A proline in a loop of the iron donor protein CyaY, from an Acidobacteriota bacterium, is the landmark of the site we are examining. Beside it lie strands bearing acidic and hydrophobic side chains, and our binder, a 115-residue nanobody, is modelled across both loop and strands. Every structure here is computed, and every effect on binding is a judgment drawn from the predicted interface, with nothing measured.

The target sequence: MDISEFQQRASDLFEQLQDGLDRYQDDLDYEFGHAKLVIHALTKPDVYVVNTQQAAFQMWMAGQAKAWHFDWDEQREDWYDAKNKIGIHEALSTCLSQLCGKAITL

The starting nanobody: QVQLVESGGGLVQAGGSLRLSCAASGFTFSGKMTAWYRQAPGKEREWVAAILPRRGSTKYADSVKGRFTISRDNAKNTVYLQMNSLKPEDTAVYYCYVYLGEFYWGQGTQVTVSA

A model of the two together, with the target as the first chain:
């Protein structure tokens, strides 16, 4: 993966996540800029952050004192954290569902 | 230094009104996730109202919809909570909150609503 491909795949991911978050405007809001997506719960003072780490060609996610590092997985065609054995959509969906107390599927 | 200072609390009879203020220093409220929370004696702190960062729209807890209004005056760098038709159940310490990469809280202002 070169820098151009990384930036395109990261941009695609940010668009997918924002489209998904727009379905849950009663529970969540977000701000996006400079390759960083900050997701706010409306009823709790809690956030999840998704950002690029371009030097590693990774997407990073953090919240609730936990962090995930995702590599692009060519076979899965998805951003995958091999250490935690989970893709970014499932990881974020699980975390936001726990935070909001209801099913959030991105 | 980032500071939030709440004011405007006090004693009021049921059916009355109060306006809370949260004055900010060290940052500007514009474009930030800002909220009011409250904590009644023996209860957990609960969310009351928010101004959302993305669109600046407002959201309210069901228990206060139609009675409370959150607003922001960017020129005064102050967030307000207008509280109308107050009930004894609204008695609490009210806290202002903002997210700036970290969470910041004011020290709170007491609101007491007598029957």
């Amino acid at each position: 993966m070169d820098i151009s491909e990384f930036q395109q795949r990261a941009s695609d991911l940010f668009e997918q996540l924002q489209d998904g978050l727009d379905r849950y405007q009663d529970d969540l809001d977000y701000e996006f800029g400079h390759a960083k997506l900050v997701i706010h719960a409306l009823t709790k003072p809690d956030v999840y952050v998704v950002n690029t780490q371009q030097a590693a060609f990774q997407m990073w996610m953090a919240g609730q004192a936990k962090a995930w590092h995702f590599d692009w997985d060519e076979q899965r065609e998805d951003w995958y954290d091999a250490k935690n054995k989970i893709g970014i959509h499932e990881a974020l969906s699980t975390c936001l569902s726990q935070l909001c107390g209801k099913a959030i599927t991105l | 230094q980032v500071q939030l200072v709440e004011s405007g609390g006090g004693l009021v009879q049921a059916g009355g009104s109060l306006r809370l203020s949260c004055a900010a220093s060290g940052f500007t409220f514009s474009g930030k996730m800002t909220a009011w929370y409250r904590q009644a004696p023996g209860k957990e702190r609960e969310w009351v109202a928010a101004i959302l960062p993305r669109r600046g729209s407002t959201k309210y807890a069901d228990s206060v919809k139609g009675r409370f209004t959150i607003s922001r005056d960017n020129a005064k760098n102050t967030v307000y909570l207008q509280m109308n038709s107050l009930k004894p159940e609204d008695t609490a310490v009210y806290y202002c909150y903002v997210y700036l990469g970290e969470f910041y809280w004011g020290q709170g202002t007491q609101v007491t609503v007598s029957a």

Residues are numbered sequentially along each chain, without an antibody numbering scheme. At the start, the target's Pro45 is surrounded by the binder's Tyr37, Tyr97, Phe103 and Trp105, while CDR2 faces the target's acidic Asp22, Asp26 and Asp29. Each trial is made on the current lead and compared with it.

Will the target be bound less tightly after Y99N? Yes, far less tightly, by prediction. The binder's Tyr99, in CDR3, lies against the target's Val38, His40 and Val47, and with asparagine there the nanobody cannot be placed reliably. A short polar amide probably cannot cover this largely nonpolar strand surface as a ring does. The starting design remains the current lead.

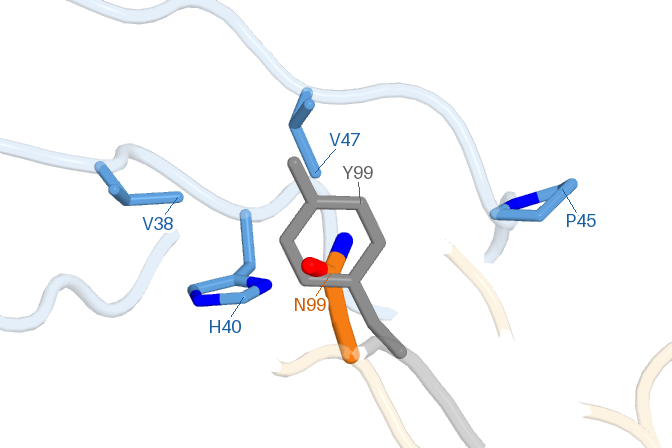
Y99N beside the target's Val38, His40, Pro45 and Val47, with the old side chain gray, the new one orange and target residues blue. Each close-up shows one of several predicted models, with close polar atoms joined by dashes; some don't hold up in repeat predictions, and the text doesn't count them.

What impact does P53H have on binding strength? Predicted strength rises greatly, and this becomes the current lead. Pro53 in CDR2 only rests against the target's Asp29, whereas histidine hydrogen bonds to it through the binder's backbone and leans on the target's Glu31. The binder's Met33 also gains contact with Asp29. Proline has no backbone NH to donate, so freeing that group is a plausible source of the gain.

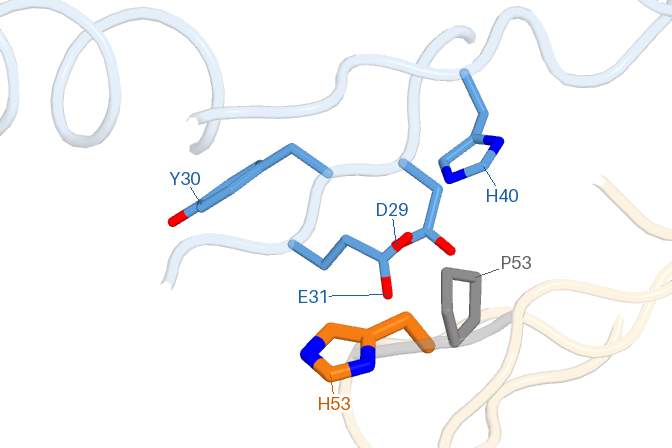
P53H with the target's Asp29, Tyr30, Glu31 and His40.

Is Y97F expected to increase affinity? No, a large decrease is expected, and Tyr97 stays. This CDR3 change removes only a hydroxyl, and either ring sits against the target's Pro45, so the contacts do not explain the loss.

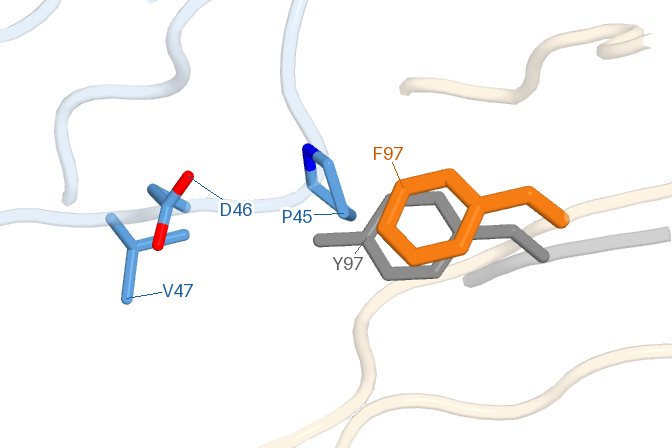
Y97F beside the target's Pro45, Asp46 and Val47.

If you tried M33L, what would you anticipate? The prediction is a decline. Met33 in CDR1 touches the target's Asp29, His40 and Leu42, while leucine loses Leu42. Both side chains are hydrophobic, but the longer, unbranched methionine may fit this surface better, and it is kept.

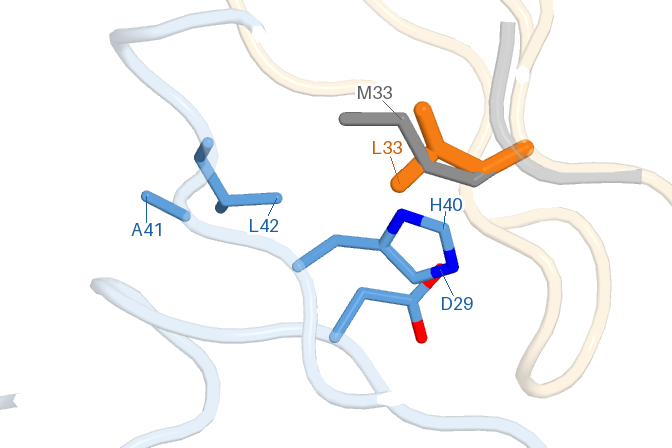
M33L with the target's Asp29, His40 and Leu42.

Does M33L+L52F+F103L loosen the hold on the target? Yes, the predicted hold is far looser, and none of the changes is kept. Alongside Met33, the binder's Leu52 in CDR2 normally meets the target's Asp29 and Leu42, and Phe103 in CDR3 covers the target's Pro45, Asp46 and Val47. The variant has no dependable bound arrangement. M33L is unfavorable alone, but we cannot apportion the larger loss.

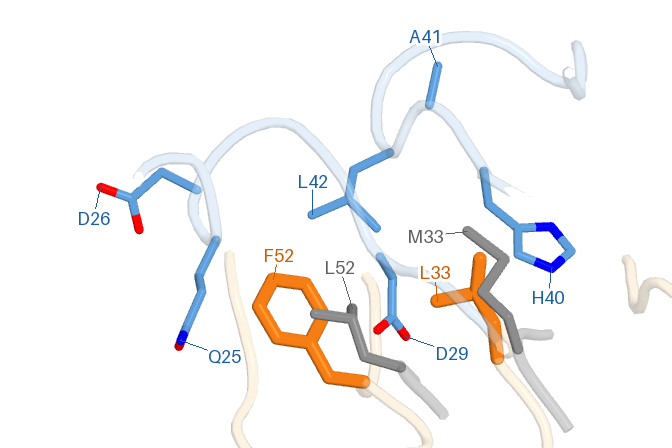
The M33L+L52F changes near the target's Asp26, Asp29, His40 and Leu42.

How does K59Y affect binding strength? Computed strength decreases, so Lys59 stays. This CDR2 lysine forms a salt bridge with the target's Asp26 and touches Leu42. Tyrosine still touches Leu42 and hydrogen bonds to Asp26 and the backbone of Gln25. Nearby, the binder's His53 gains hydrogen bonds while its Arg54 loses a backbone bond to the target's Asp29. The new bonds apparently do not repay what is lost, including the charge pair.

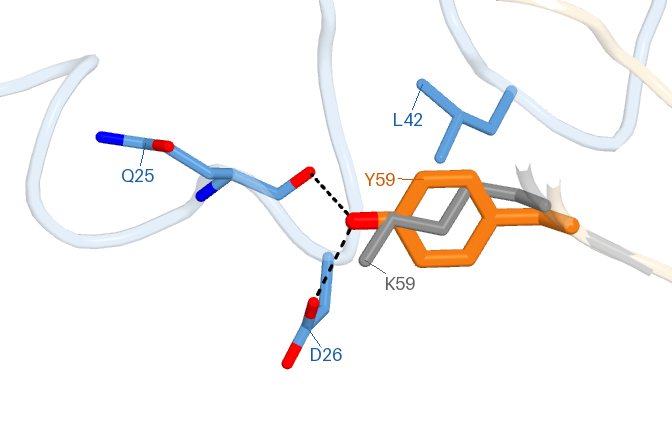
K59Y with the target's Gln25, Asp26 and Leu42.

Should we expect higher affinity from M33I? No, we should expect a large decrease, and the current lead stands. Like leucine, isoleucine retains the target's Asp29 and His40 and gives up Leu42. Branching next to the backbone may be especially awkward here, though the contacts do not show why it fares worse.

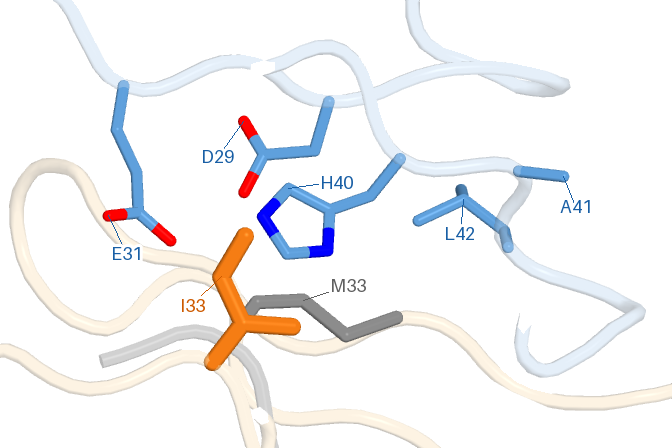
M33I beside the target's Asp29, Glu31, His40 and Leu42.

What outcome would you anticipate from M33L+R54I+Y99I? A steep decline is predicted, and the set is dropped. Arg54 in CDR2 makes a salt bridge to Asp22 on the target's helix and hydrogen bonds to its Asp29 and Tyr30. Isoleucine offers no charge or polar side chain, and the binder also gives up Met33 and the ring of Tyr99. No convincing complex emerges, and the share due to each change is unknown.

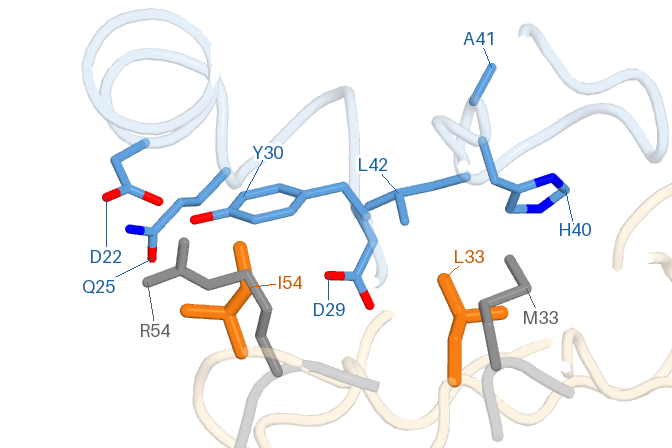
The M33L+R54I changes near the target's Asp22, Asp29, Tyr30 and His40.

Will the target be held less tightly after S57R? No, about equally tightly in the prediction. Ser57 in CDR2 has no lasting contact with the target. Arginine reaches the target's Gln25 with a hydrogen bond, but the binder's Lys59 slips off the target's Leu42. Gain and loss may cancel, and the current lead is unchanged.

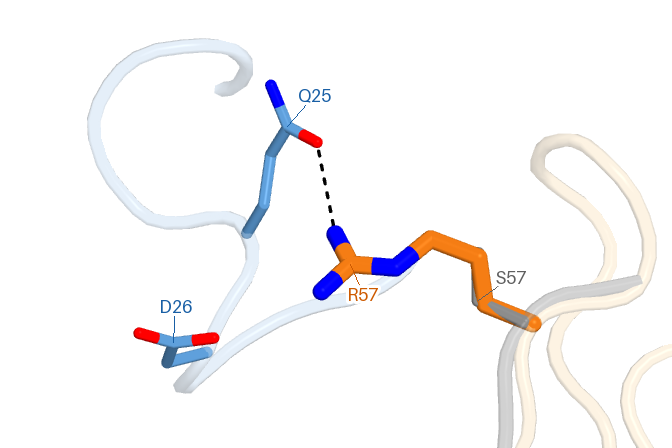
S57R with the target's Gln25 and Asp26.

What does L52Y do to binding strength? Modelled strength falls sharply, so Leu52 stays. Tyrosine keeps leucine's contacts with the target's Asp29 and Leu42 and adds a hydrogen bond to the backbone of Gln25, a residue the binder's Arg55 now engages too. These contacts do not explain the fall, though a bulky ring may be hard to accommodate here.

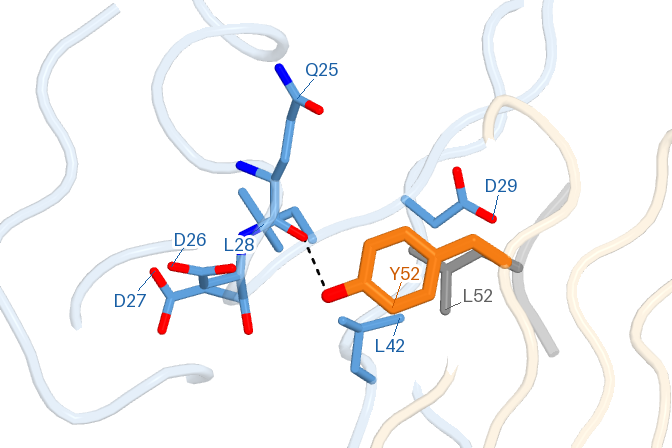
L52Y among the target's Gln25, Asp26, Asp29 and Leu42.

Is K59I likely to raise affinity? No, a large drop is predicted, and lysine is retained. Isoleucine preserves the contact with the target's Leu42 but cannot pair with Asp26. Together with the milder loss for tyrosine, this suggests that position 59 needs a polar group able to engage that aspartate.

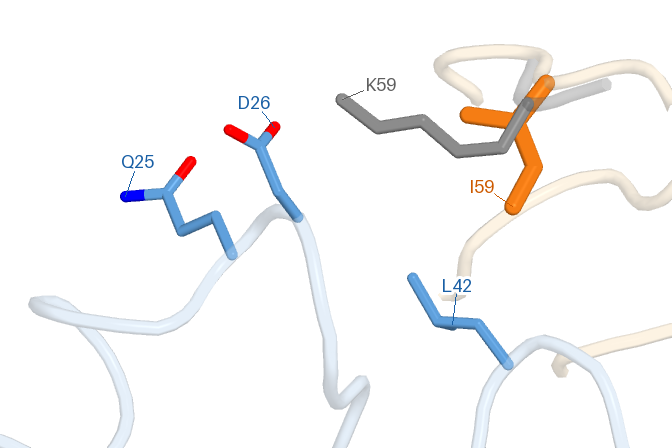
K59I beside the target's Gln25, Asp26 and Leu42.

Suppose you tried L52P: how would binding fare? It declines in the prediction, and the change is set aside. Proline touches the target's Asp29 but no longer Leu42, and the binder's Trp47 and Lys59 also stop pressing on that leucine. New interactions appear, including a salt bridge from the binder's Lys32 to the target's Glu31, but uncovering Leu42 or constraining the CDR2 backbone may cost more.

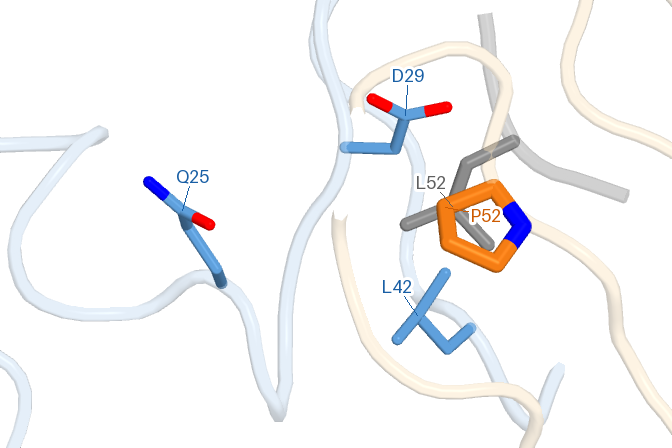
L52P with the target's Gln25, Asp29 and Leu42.

Will H53S leave the target less tightly bound? No, it is predicted to be bound more tightly, and serine enters the current lead. It keeps histidine's backbone bond to the target's Asp29 and the contact with Glu31, while adding hydrogen bonds to Asp29 and the backbone of Tyr30. The binder's Met33 gains a backbone bond to Glu31 as its Arg54 loses one to Asp29. A small hydroxyl side chain seems well suited to bonding with this strand at close range.

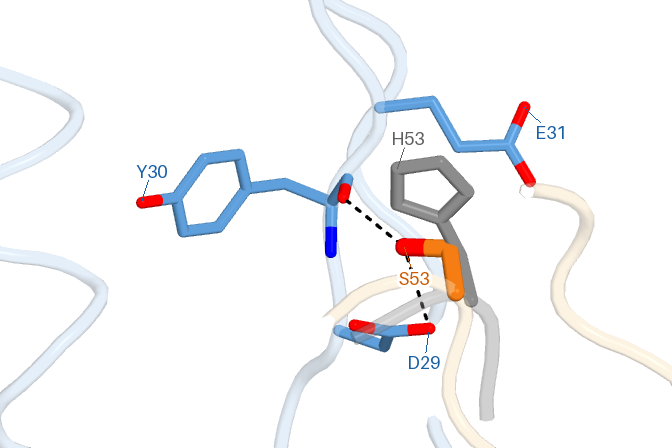
H53S beside the target's Asp29, Tyr30 and Glu31.

What is the impact of L52A+S57R+F103N on binding strength? Predicted strength increases, and all three changes join the current lead. Ala52 only grazes the target's Asp29 and leaves Leu42, while Arg57 forms a salt bridge with Asp29 and a hydrogen bond with Gln25. Asn103 trades phenylalanine's broad contact for a hydrogen bond to the backbone of the target's Pro45.

The neighbors adjust too. The binder's Ala50 takes over from Trp47 in resting against the target's Leu42, and its Lys59 exchanges the Asp26 salt bridge for a bond to that residue's backbone. Since S57R alone makes little difference, alanine may be clearing arginine's path to Asp29, but no trial isolates the source of the gain.

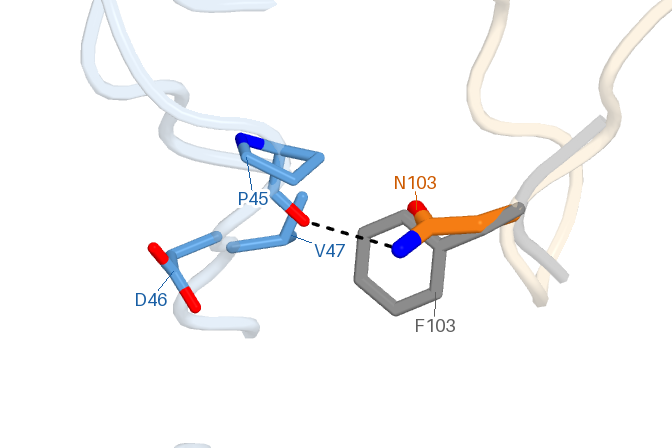
The F103N change with the target's Pro45, Asp46 and Val47.

Is an increase in affinity expected from M33Q? No, a decrease is expected, and methionine stays. In this setting both residues lie against the target's Asp29 and His40 and make a backbone bond to Glu31. The contacts leave the loss unexplained, although partly burying a polar amide may carry a cost.

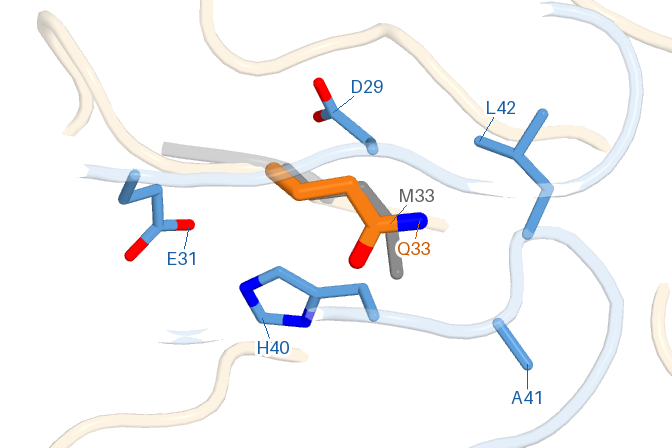
M33Q near the target's Asp29, Glu31 and His40.

If you made S53N, what would happen to binding? The computed outcome is a decline, so serine is kept. Asparagine preserves the bonds involving backbone and the contact with the target's Glu31, but loses serine's additional hydrogen bond to Asp29. Its longer amide probably lacks the geometry to serve both Asp29 and Tyr30.

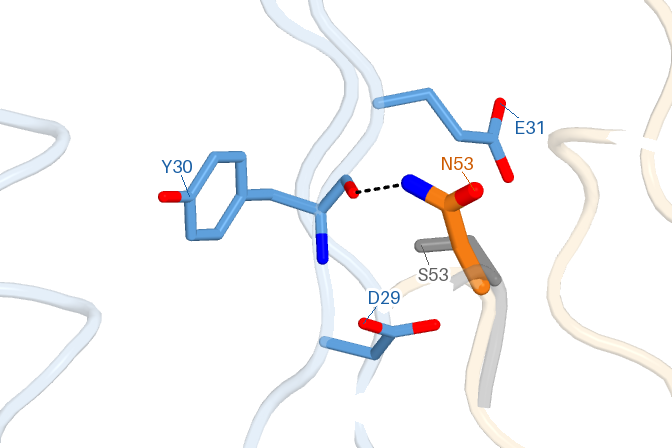
S53N with the target's Asp29, Tyr30 and Glu31.

Is the target bound less tightly after A52H+S53N+Y97I? Yes, far less tightly by prediction, and the current lead stands. These changes add bulk beside the target's Asp29, replace the serine bonded to it and remove a ring from the target's Pro45. The nanobody then has no trustworthy placement, so there are no new contacts to read, and no single change can take the blame.

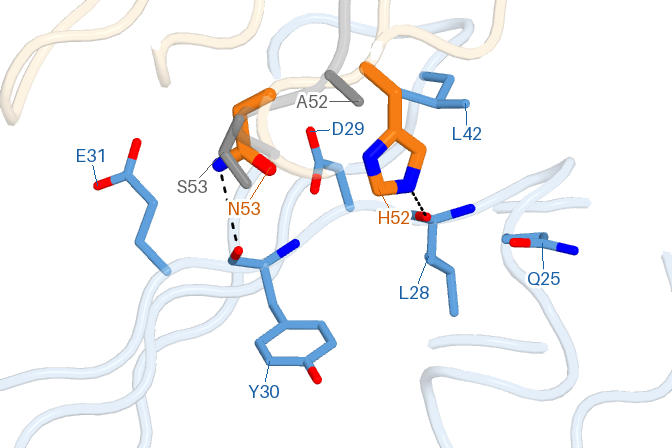
The A52H+S53N changes near the target's Gln25, Asp29, Tyr30, Glu31 and Leu42.

The best design overall carries L52A+P53S+S57R+F103N. Its interface is modelled with confidence, and its predicted binding is far better than that of the starting nanobody.

Its sequence: QVQLVESGGGLVQAGGSLRLSCAASGFTFSGKMTAWYRQAPGKEREWVAAIASRRGRTKYADSVKGRFTISRDNAKNTVYLQMNSLKPEDTAVYYCYVYLGENYWGQGTQVTVSA

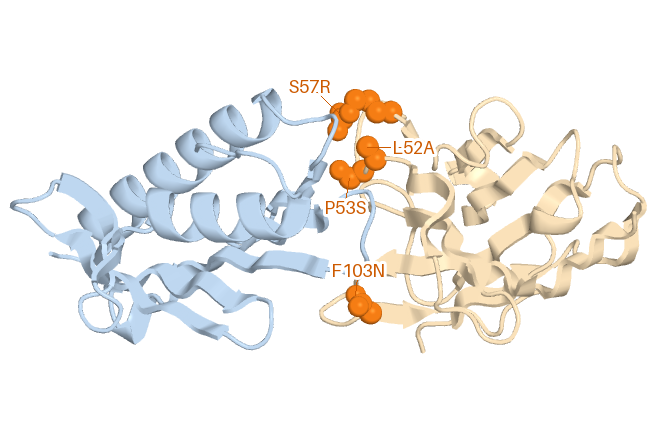
The whole final complex, with the target pale blue, the binder pale orange and side chains that differ from the start as orange spheres.

What, then, does this target want from a binder? Along its strand from Asp29 to Glu31, the predictions favor a free backbone NH and a small hydrogen-bonding side chain at binder position 53, with serine the best tried. They favor flexible methionine at 33 and lysine at 59, facing the target's His40 and Asp26 respectively. The best design also pairs binder Arg54 with target Asp22 and binder Arg57 with target Asp29, although Arg57 is favored only as part of a set with Ala52 and Asn103.

Around the target's Pro45 and nearby valines, the predictions favor keeping the binder's Tyr97 and Tyr99, while its untested Tyr37 and Trp105 complete the aromatic cover. They argue against branched or amide side chains at 33, tyrosine or proline at 52, uncharged replacements at 59, loss of the hydroxyl at 97 and a small polar residue at 99. Extra contacts alone are no assurance of better predicted binding.